Client: Which surface does my minibinder cover? The target is the gas vesicle protein GvpL/GvpF from Micromonospora.

Target sequence: MSSTAEPPAGAGPVASGADAGCWLHGVVRAAEPTLLGGITGMGGGPVRAVPGVGLVAVVSAAPLTEYGEEPLRRNLEDLTWLERAARTHHEVVAALARAGAVVPARLATVYRDEGGVGRLLAERGAGLAATLDRLTGRTEWGVKGYVGPAANPPSAPAGAPAVRRPAGPGRRTCGGAGPS

Starting binder: MKLLYDKIVYLSPEAMRELLRRFVEDLGAEIVEYSDDRIVVRVEDVYMEFRRLVSRLDFESPEFEEALRSDESIIEELVEVFREMVEEYRRSQ

Predicted starting complex, target first:
């Protein structure tokens, strides 16, 4: 069988593809080309599929001049850059989530090349597939428990209290050290 | 408003219905809002609010594994938390 990796890694004209790291957005079970074609990734470029073990990693090209270890470290301290990167990443994940279950990657998860992404899928694929199964049919909810009037109260007025005031209720100060 | 609980969970529609049933039947809660994006329950001045999110957690977050616990585990936790909040509120009155 002829080796497709006959040229040494990093040689010659592979530079553009090999020089562009992979910013991982998330892992899905399948990604239709029309879905991916509608998504804008890092740097305004397209996202692409890296298949493996019955899963698909969705990535953006991440030029190492901007996303390599040292440049990325500096960029993560730049609030304007960080906000843009985070927004783009979240929007990609949200687009994938609208189409089906997605296991989102942590912000700024950058692999040197598709080989690293492939190893992620090979090493963690069974766990990722199980997680996708558990996410299927579930909705993500932020749950907050609080005491006292909400900053954004429910739209319908509450009826009479279900629990009659017990004899001798204590007194309580409103608020305490709660955030707003 | 005093915030006492703030976590992300994943729930099926069936699990959400069971959770709300437990809040109403076991704790005497009133459902004061019920929509696709927001559900709010209340006992006296104690509230639990559910807001629909889109992919806020990631697979490397410790919170991700916690958010994906079984429906039963999540339901029992939220019922217990709400019960404790109501009891503490009543003690402070």
């Amino acid at each position: 069988m002829s080796s497709t990796a006959e040229p040494p890694a990093g040689a010659g004209p592979v530079a553009s593809g090999a020089d562009a790291g992979c910013w991982l957005h998330g892992v899905v079970r399948a990604a239709e080309p029309t879905l991916l074609g509608g998504i804008t990734g890092m740097g305004g470029g397209p996202v692409r599929a890296v298949p493996g073990v019955g899963l698909v990693a969705v990535v953006s090209a991440a030029p190492l001049t901007e996303y390599g270890e040292e440049p990325l470290r500096r960029n993560l301290e730049d609030l304007t850059w960080l906000e843009r990167a985070a927004r783009t990443h979240h929007e990609v994940v949200a687009a994938l989530a609208r189409a089906g279950a997605v296991v989102p990657a942590r912000l700024a998860t950058v692999y040197r090349d598709e080989g690293g992404v492939g190893r992620l899928l090979a090493e963690r694929g069974a766990g990722l597939a199980a997680t996708l199964d558990r996410l299927t049919g579930r909705t993500e909810w932020g749950v907050k428990g609080y005491v006292g009037p909400a900053a954004n109260p429910p739209s319908a007025p509450a009826g009479a209290p279900a629990v009659r005031r017990p004899a001798g209720p204590g007194r309580r100060t409103c608020g305490g050290a709660g955030p707003s | 408003m005093k915030l006492l609980y703030d976590k992300i969970v994943y729930l099926s529609p069936e699990a959400m219905r069971e959770l709300l049933r437990r809040f109403v039947e076991d704790l005497g809660a009133e459902i004061v809002e019920y929509s696709d994006d927001r559900i709010v329950v209340r006992v006296e001045d104690v509230y639990m609010e559910f807001r629909r999110l889109v992919s806020r957690l990631d697979f490397e977050s410790p919170e991700f594994e916690e958010a994906l616990r079984s429906d039963e585990s999540i339901i029992e936790e939220l019922v217990e938390v709400f019960r404790e909040m109501v009891e503490e509120y009543r003690r402070s009155q």

Consultant: Mainly a target strand, which the binder's first and fourth strands flank through backbone hydrogen bonds. A binder loop and helix cover a neighbouring patch of hydrophobic residues and arginines. All structures and binding outcomes here are computed, and none has been measured.

Client: The first step changes the binder from L to I at position 3, S to E at position 55 and S to M at position 92. L3, in the first strand, touches target K144; loop residue S55 meets target V93 and E140; helical S92 has no stable contact.

Consultant: The design ranks about level, so the start remains our reference, the best design so far. I3 only grazes the target, while E55 keeps the backbone hydrogen bond to target E140 and rests against A97 and P104. M92 finds no lasting partner.

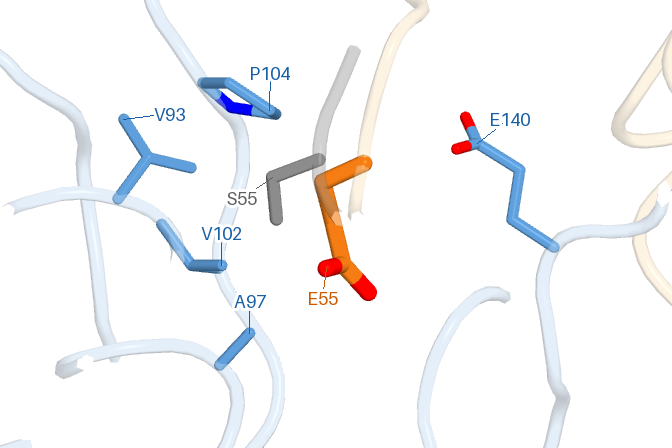
S to E at position 55, with the old side chain gray, the new one orange, and target V93, A97, P104 and E140 blue. Dashes in these pictures mark polar contacts in a single prediction; the discussion ignores those that don't recur across predictions.

Client: What about L to F at position 11? This strand residue pairs its backbone with target T139.

Consultant: The prediction hardly moves. F11 keeps the pairing, probably because a backbone bond depends little on the side chain.

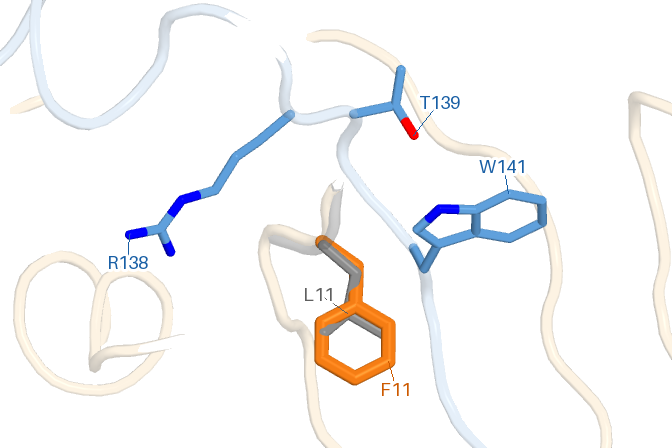
L to F at position 11, with target R138, T139 and W141.

Client: Next come Y to R at position 5, Y to E at position 10 and D to N at position 36. In the first strand, Y5 contacts target V143 and G145, and Y10 contacts target L135, R138 and E140. Loop residue D36 brushes target W141.

Consultant: This underperforms in silico. R5 loses the backbone bond to target G145 and scarcely reaches V143, and the binder's first residues shed contacts. E10 puts negative charge beside target E140. Lost packing and repulsion are both plausible causes, but this step cannot separate them.

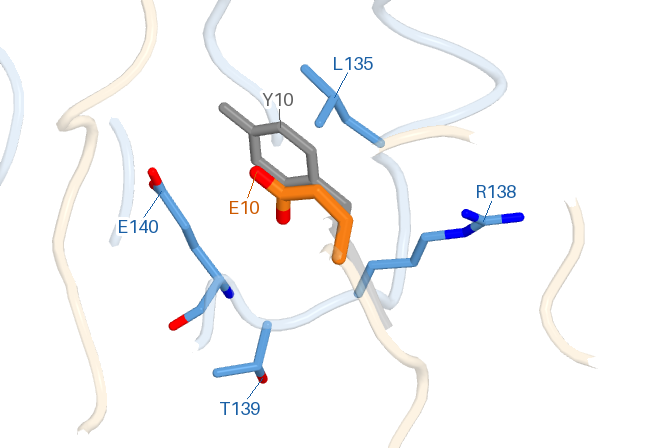
Y to E at position 10, with target L135, R138 and E140.

Client: And L to P at position 68? In the second helix, L68 lies against target R134 and L135, with a backbone hydrogen bond to R134.

Consultant: The modelled interaction gets weaker. P68 still touches target R134 but loses that bond and the L135 contact. Proline has a shorter reach and no amide hydrogen, so it may also distort the helix.

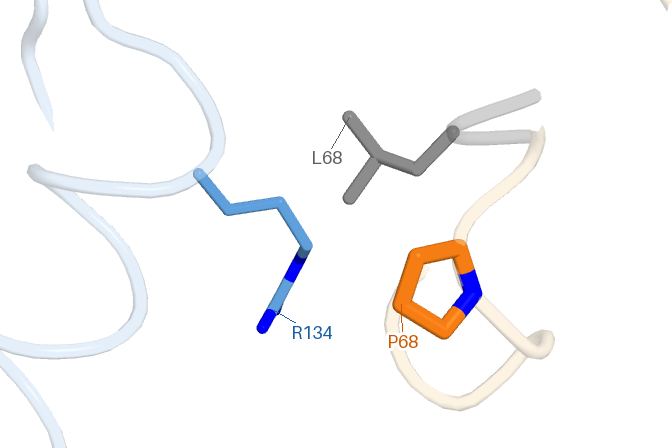
L to P at position 68, with target R134.

Client: Take I to L at position 8, E to D at position 33 and D to E at position 45. Strand residues I8 and E33 contact target E140 and S155 respectively, and loop residue D45 pairs with target G148.

Consultant: It comes out about even. The binder shifts, L8 and D33 make only glancing contacts, and E45 retains the backbone pairing. Each substitution preserves its chemical class, which may explain the tolerance.

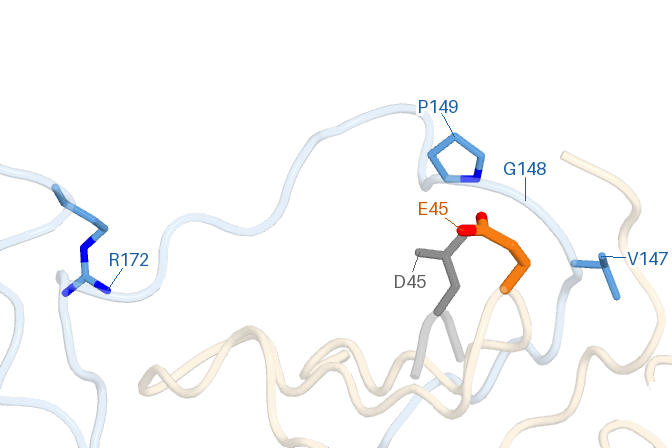
D to E at position 45, with target V147, G148 and P149.

Client: How about E to D at position 60, where the binder's loop forms a salt bridge with target R106?

Consultant: The ranking is essentially unchanged. The shorter acid still bridges to target R106, so its length seems unimportant here.

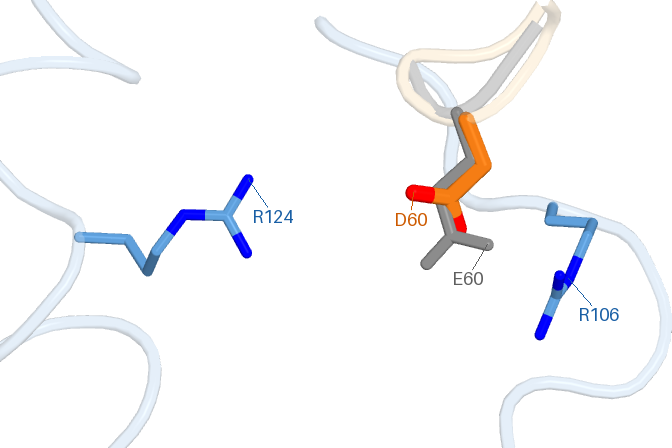
E to D at position 60, with target R106 and R124.

Client: Now Y to F at position 5, V to L at position 32 and S to D at position 61. Y5 meets target V143 and G145, V32 in the second strand touches target P154, and loop residue S61 has no regular partner.

Consultant: This outperforms the start in silico and becomes the reference, carrying all three substitutions forward. F5 and L32 keep the earlier contacts, and D61 just reaches target R106. Elsewhere, binder R38 gains a hydrogen bond to the backbone of target P153, while binder S55 leaves target V93. Phenylalanine may suit its hydrophobic neighbour, and an acid may suit the arginine, but no substitution can take the credit alone.

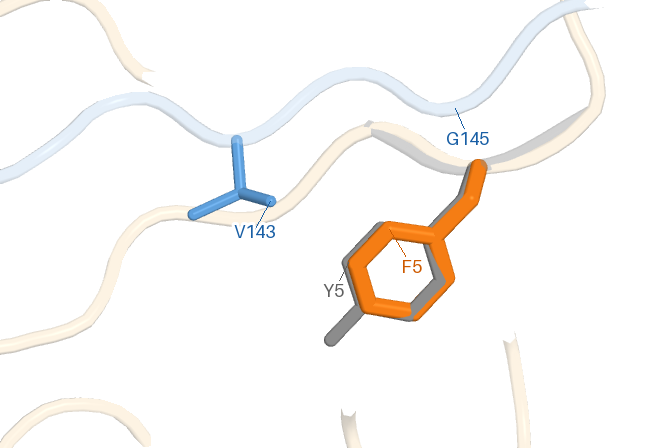
Y to F at position 5, with target V143 and G145.

Client: What of F to M at position 59? This loop residue sits against target V103 and A105 and pairs its backbone with P104.

Consultant: The modelled interface improves, and M59 joins the reference. It keeps the same contacts, and binder F64 gains contact with target V103. A flexible hydrophobic chain may fit this patch more easily than a rigid ring, though the contacts alone don't establish that.

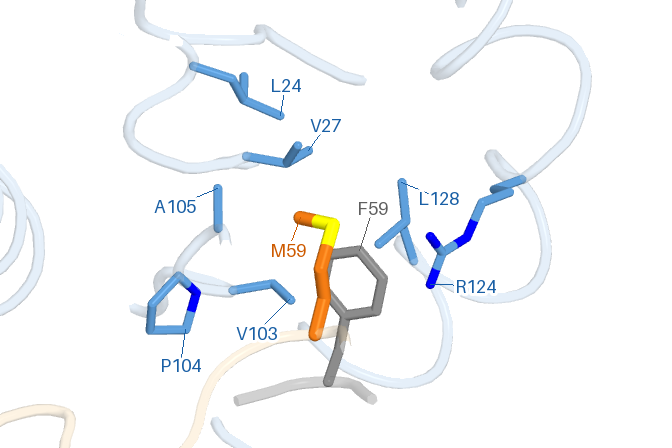
F to M at position 59, with target V103, P104, A105 and L128.

Client: Then E to K at position 60? In this reference, E60 lies along target R106, makes a backbone hydrogen bond to it and forms a salt bridge with R124.

Consultant: It ranks about the same, so E60 stays. K60 loses the bridge but keeps the contacts with target R106, suggesting that this position's charge is dispensable.

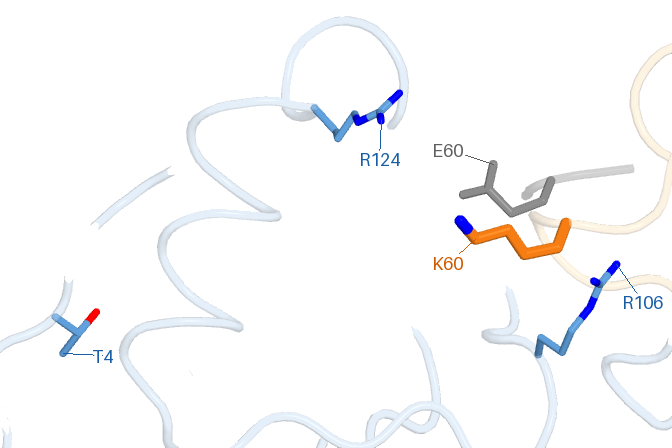
E to K at position 60, with target R106 and R124.

Client: And L to F at position 32? L32 now only skims target P154.

Consultant: There is no real change in the prediction. F32 has no persistent target contact, and there was probably little to lose.

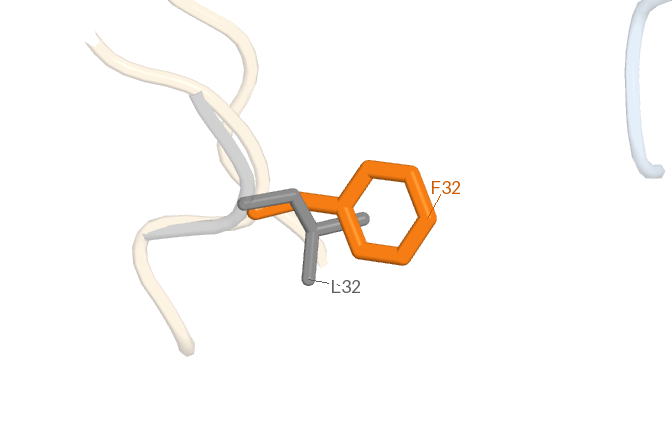
L to F at position 32, with no target residue near enough to draw.

Client: What about K to V at position 2, which pairs its backbone with target V147?

Consultant: The modelled interaction holds steady. Valine suits strands and keeps the pairing, so the lysine side chain appears to add little.

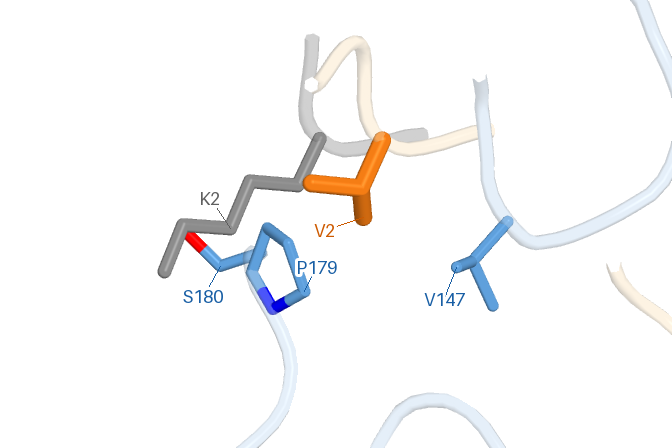
K to V at position 2, with target V147, P179 and S180.

Client: Consider three loop substitutions: D to V at position 45, R to W at position 69 and S to Q at position 70. D45 pairs with target G148, R69 makes a backbone hydrogen bond to target R138, and S70 brushes that arginine.

Consultant: The design comes out behind in the prediction. V45 keeps its pairing, but W69 lies against target A130 and R134, and Q70 bonds to R134. Binder positions 10 and 69 lose their backbone bonds to target R138, and binder E65 loses a salt bridge with target R134. Rearrangement around these arginines may be the cost.

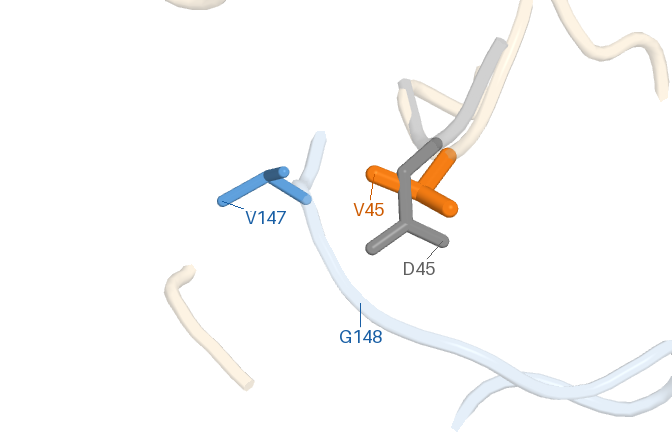
D to V at position 45, with target V147 and G148.

Client: Next are D to K at position 6, E to L at position 33 and D to G at position 61. Strand residue D6 grazes target V143 and K144, E33 grazes target P154 through A156, and D61 now forms a salt bridge with target R106.

Consultant: The modelled interface deteriorates sharply. K6 brings positive charge against target K144, L33 touches target P154, and G61 loses the bridge. Binder D58 also leaves target P104. Repulsion, lost charge pairing and a floppier loop could all contribute.

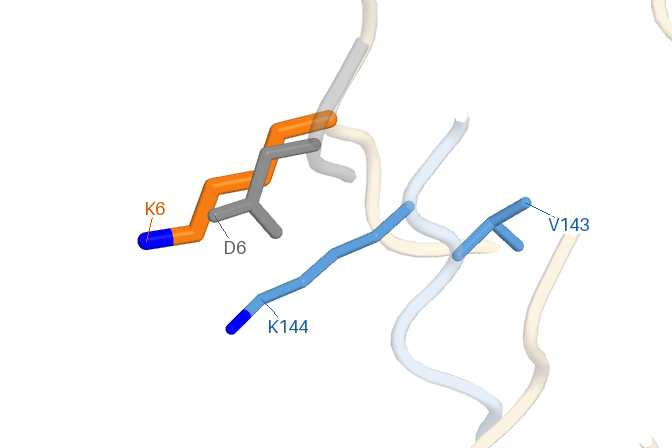
D to K at position 6, with target V143 and K144.

Client: How does F to P at position 64 fare? In the second helix, F64 rests on target V103 and T131.

Consultant: It ranks far lower. P64 makes no stable contact, the binder shifts, and binder D58 loses its hold on target P104 and A105. Proline probably both removes a hydrophobic anchor and disturbs the helix.

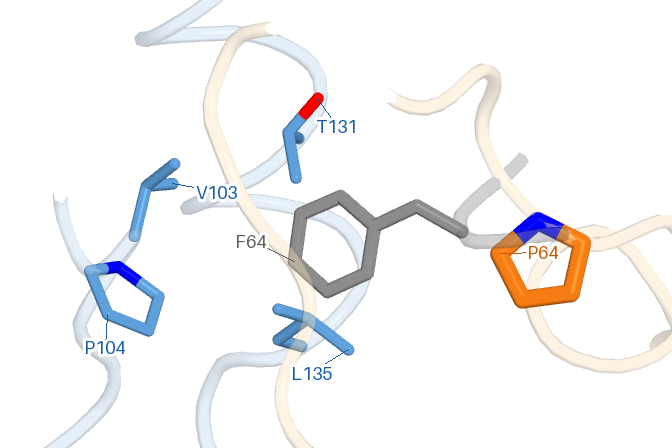
F to P at position 64, with target V103, P104, T131 and L135.

Client: Take M to E at position 16, L to F at position 32 and R to M at position 52. M16, in the first helix, touches target W141; L32 skims target P154; R52, in the fourth strand, touches target T139 and W141.

Consultant: This is on a par with the reference in silico. E16 still touches target W141 and adds a hydrogen bond to it, F32 loses contact, and M52 keeps its neighbours while reaching target R164. Long side chains of differing charge seem able to cover the tryptophan.

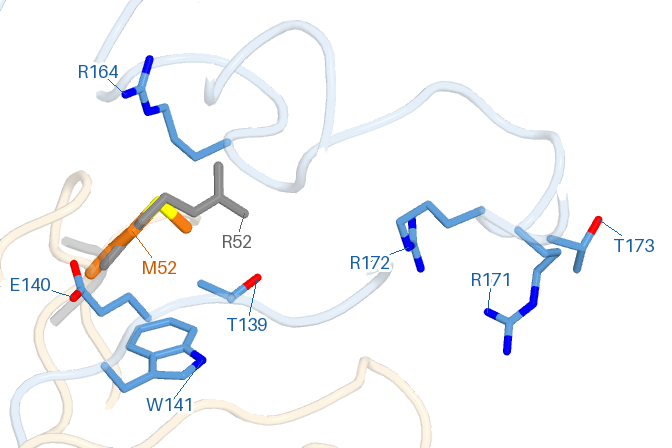
R to M at position 52, with target T139, W141 and R164.

Client: What about L to R at position 11, D to N at position 58 and E to R at position 65? L11 pairs with target T139. Loop residue D58 lies along target P104 through R106 and forms a salt bridge with R106, and helical E65 bridges to target R134.

Consultant: The design ranks lower. R11 keeps its pairing and touches target W141. N58 stays in place without its bridge, R65 loses contact, and binder D61 also loses its bridge to target R106. Poorer charge matching is the likely reason, though no substitution is isolated.

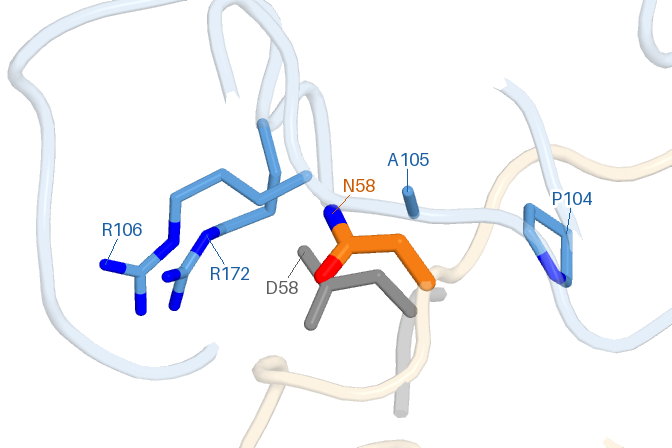
D to N at position 58, with target P104, A105 and R106.

Client: Which design is best overall?

Consultant: The one combining Y to F at position 5, V to L at position 32, F to M at position 59 and S to D at position 61. It ranks far higher than the start, and its interface is predicted with confidence.

Final binder: MKLLFDKIVYLSPEAMRELLRRFVEDLGAEILEYSDDRIVVRVEDVYMEFRRLVSRLDMEDPEFEEALRSDESIIEELVEVFREMVEEYRRSQ

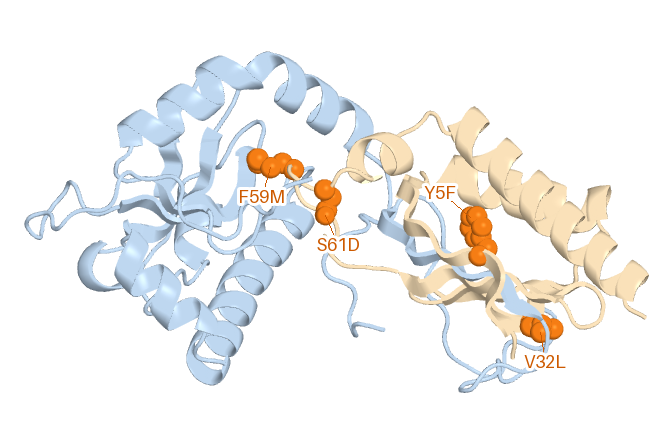
The final complex, with the target pale blue, the binder pale orange and side chains that differ from the start as orange spheres.

Client: So what does this target want from a binder?

Consultant: The predictions favor backbone pairing along both sides of target T139 through G148, with aromatic residues at binder positions 5 and 10. They favor hydrophobic side chains around target V103 and L135: methionine over phenylalanine at binder position 59, phenylalanine at 64 and leucine at 68. They also favor acids at binder positions 58, 61 and 65, facing target R106 and R134, although the evidence for these and for positions 5 and 10 comes from combined substitutions.

Binder positions 2, 32 and 60 tolerate the alternatives tried. The predictions argue against proline in the second helix and, more tentatively, against placing like charges beside target E140 or K144 and disturbing the backbone bonds to target R138.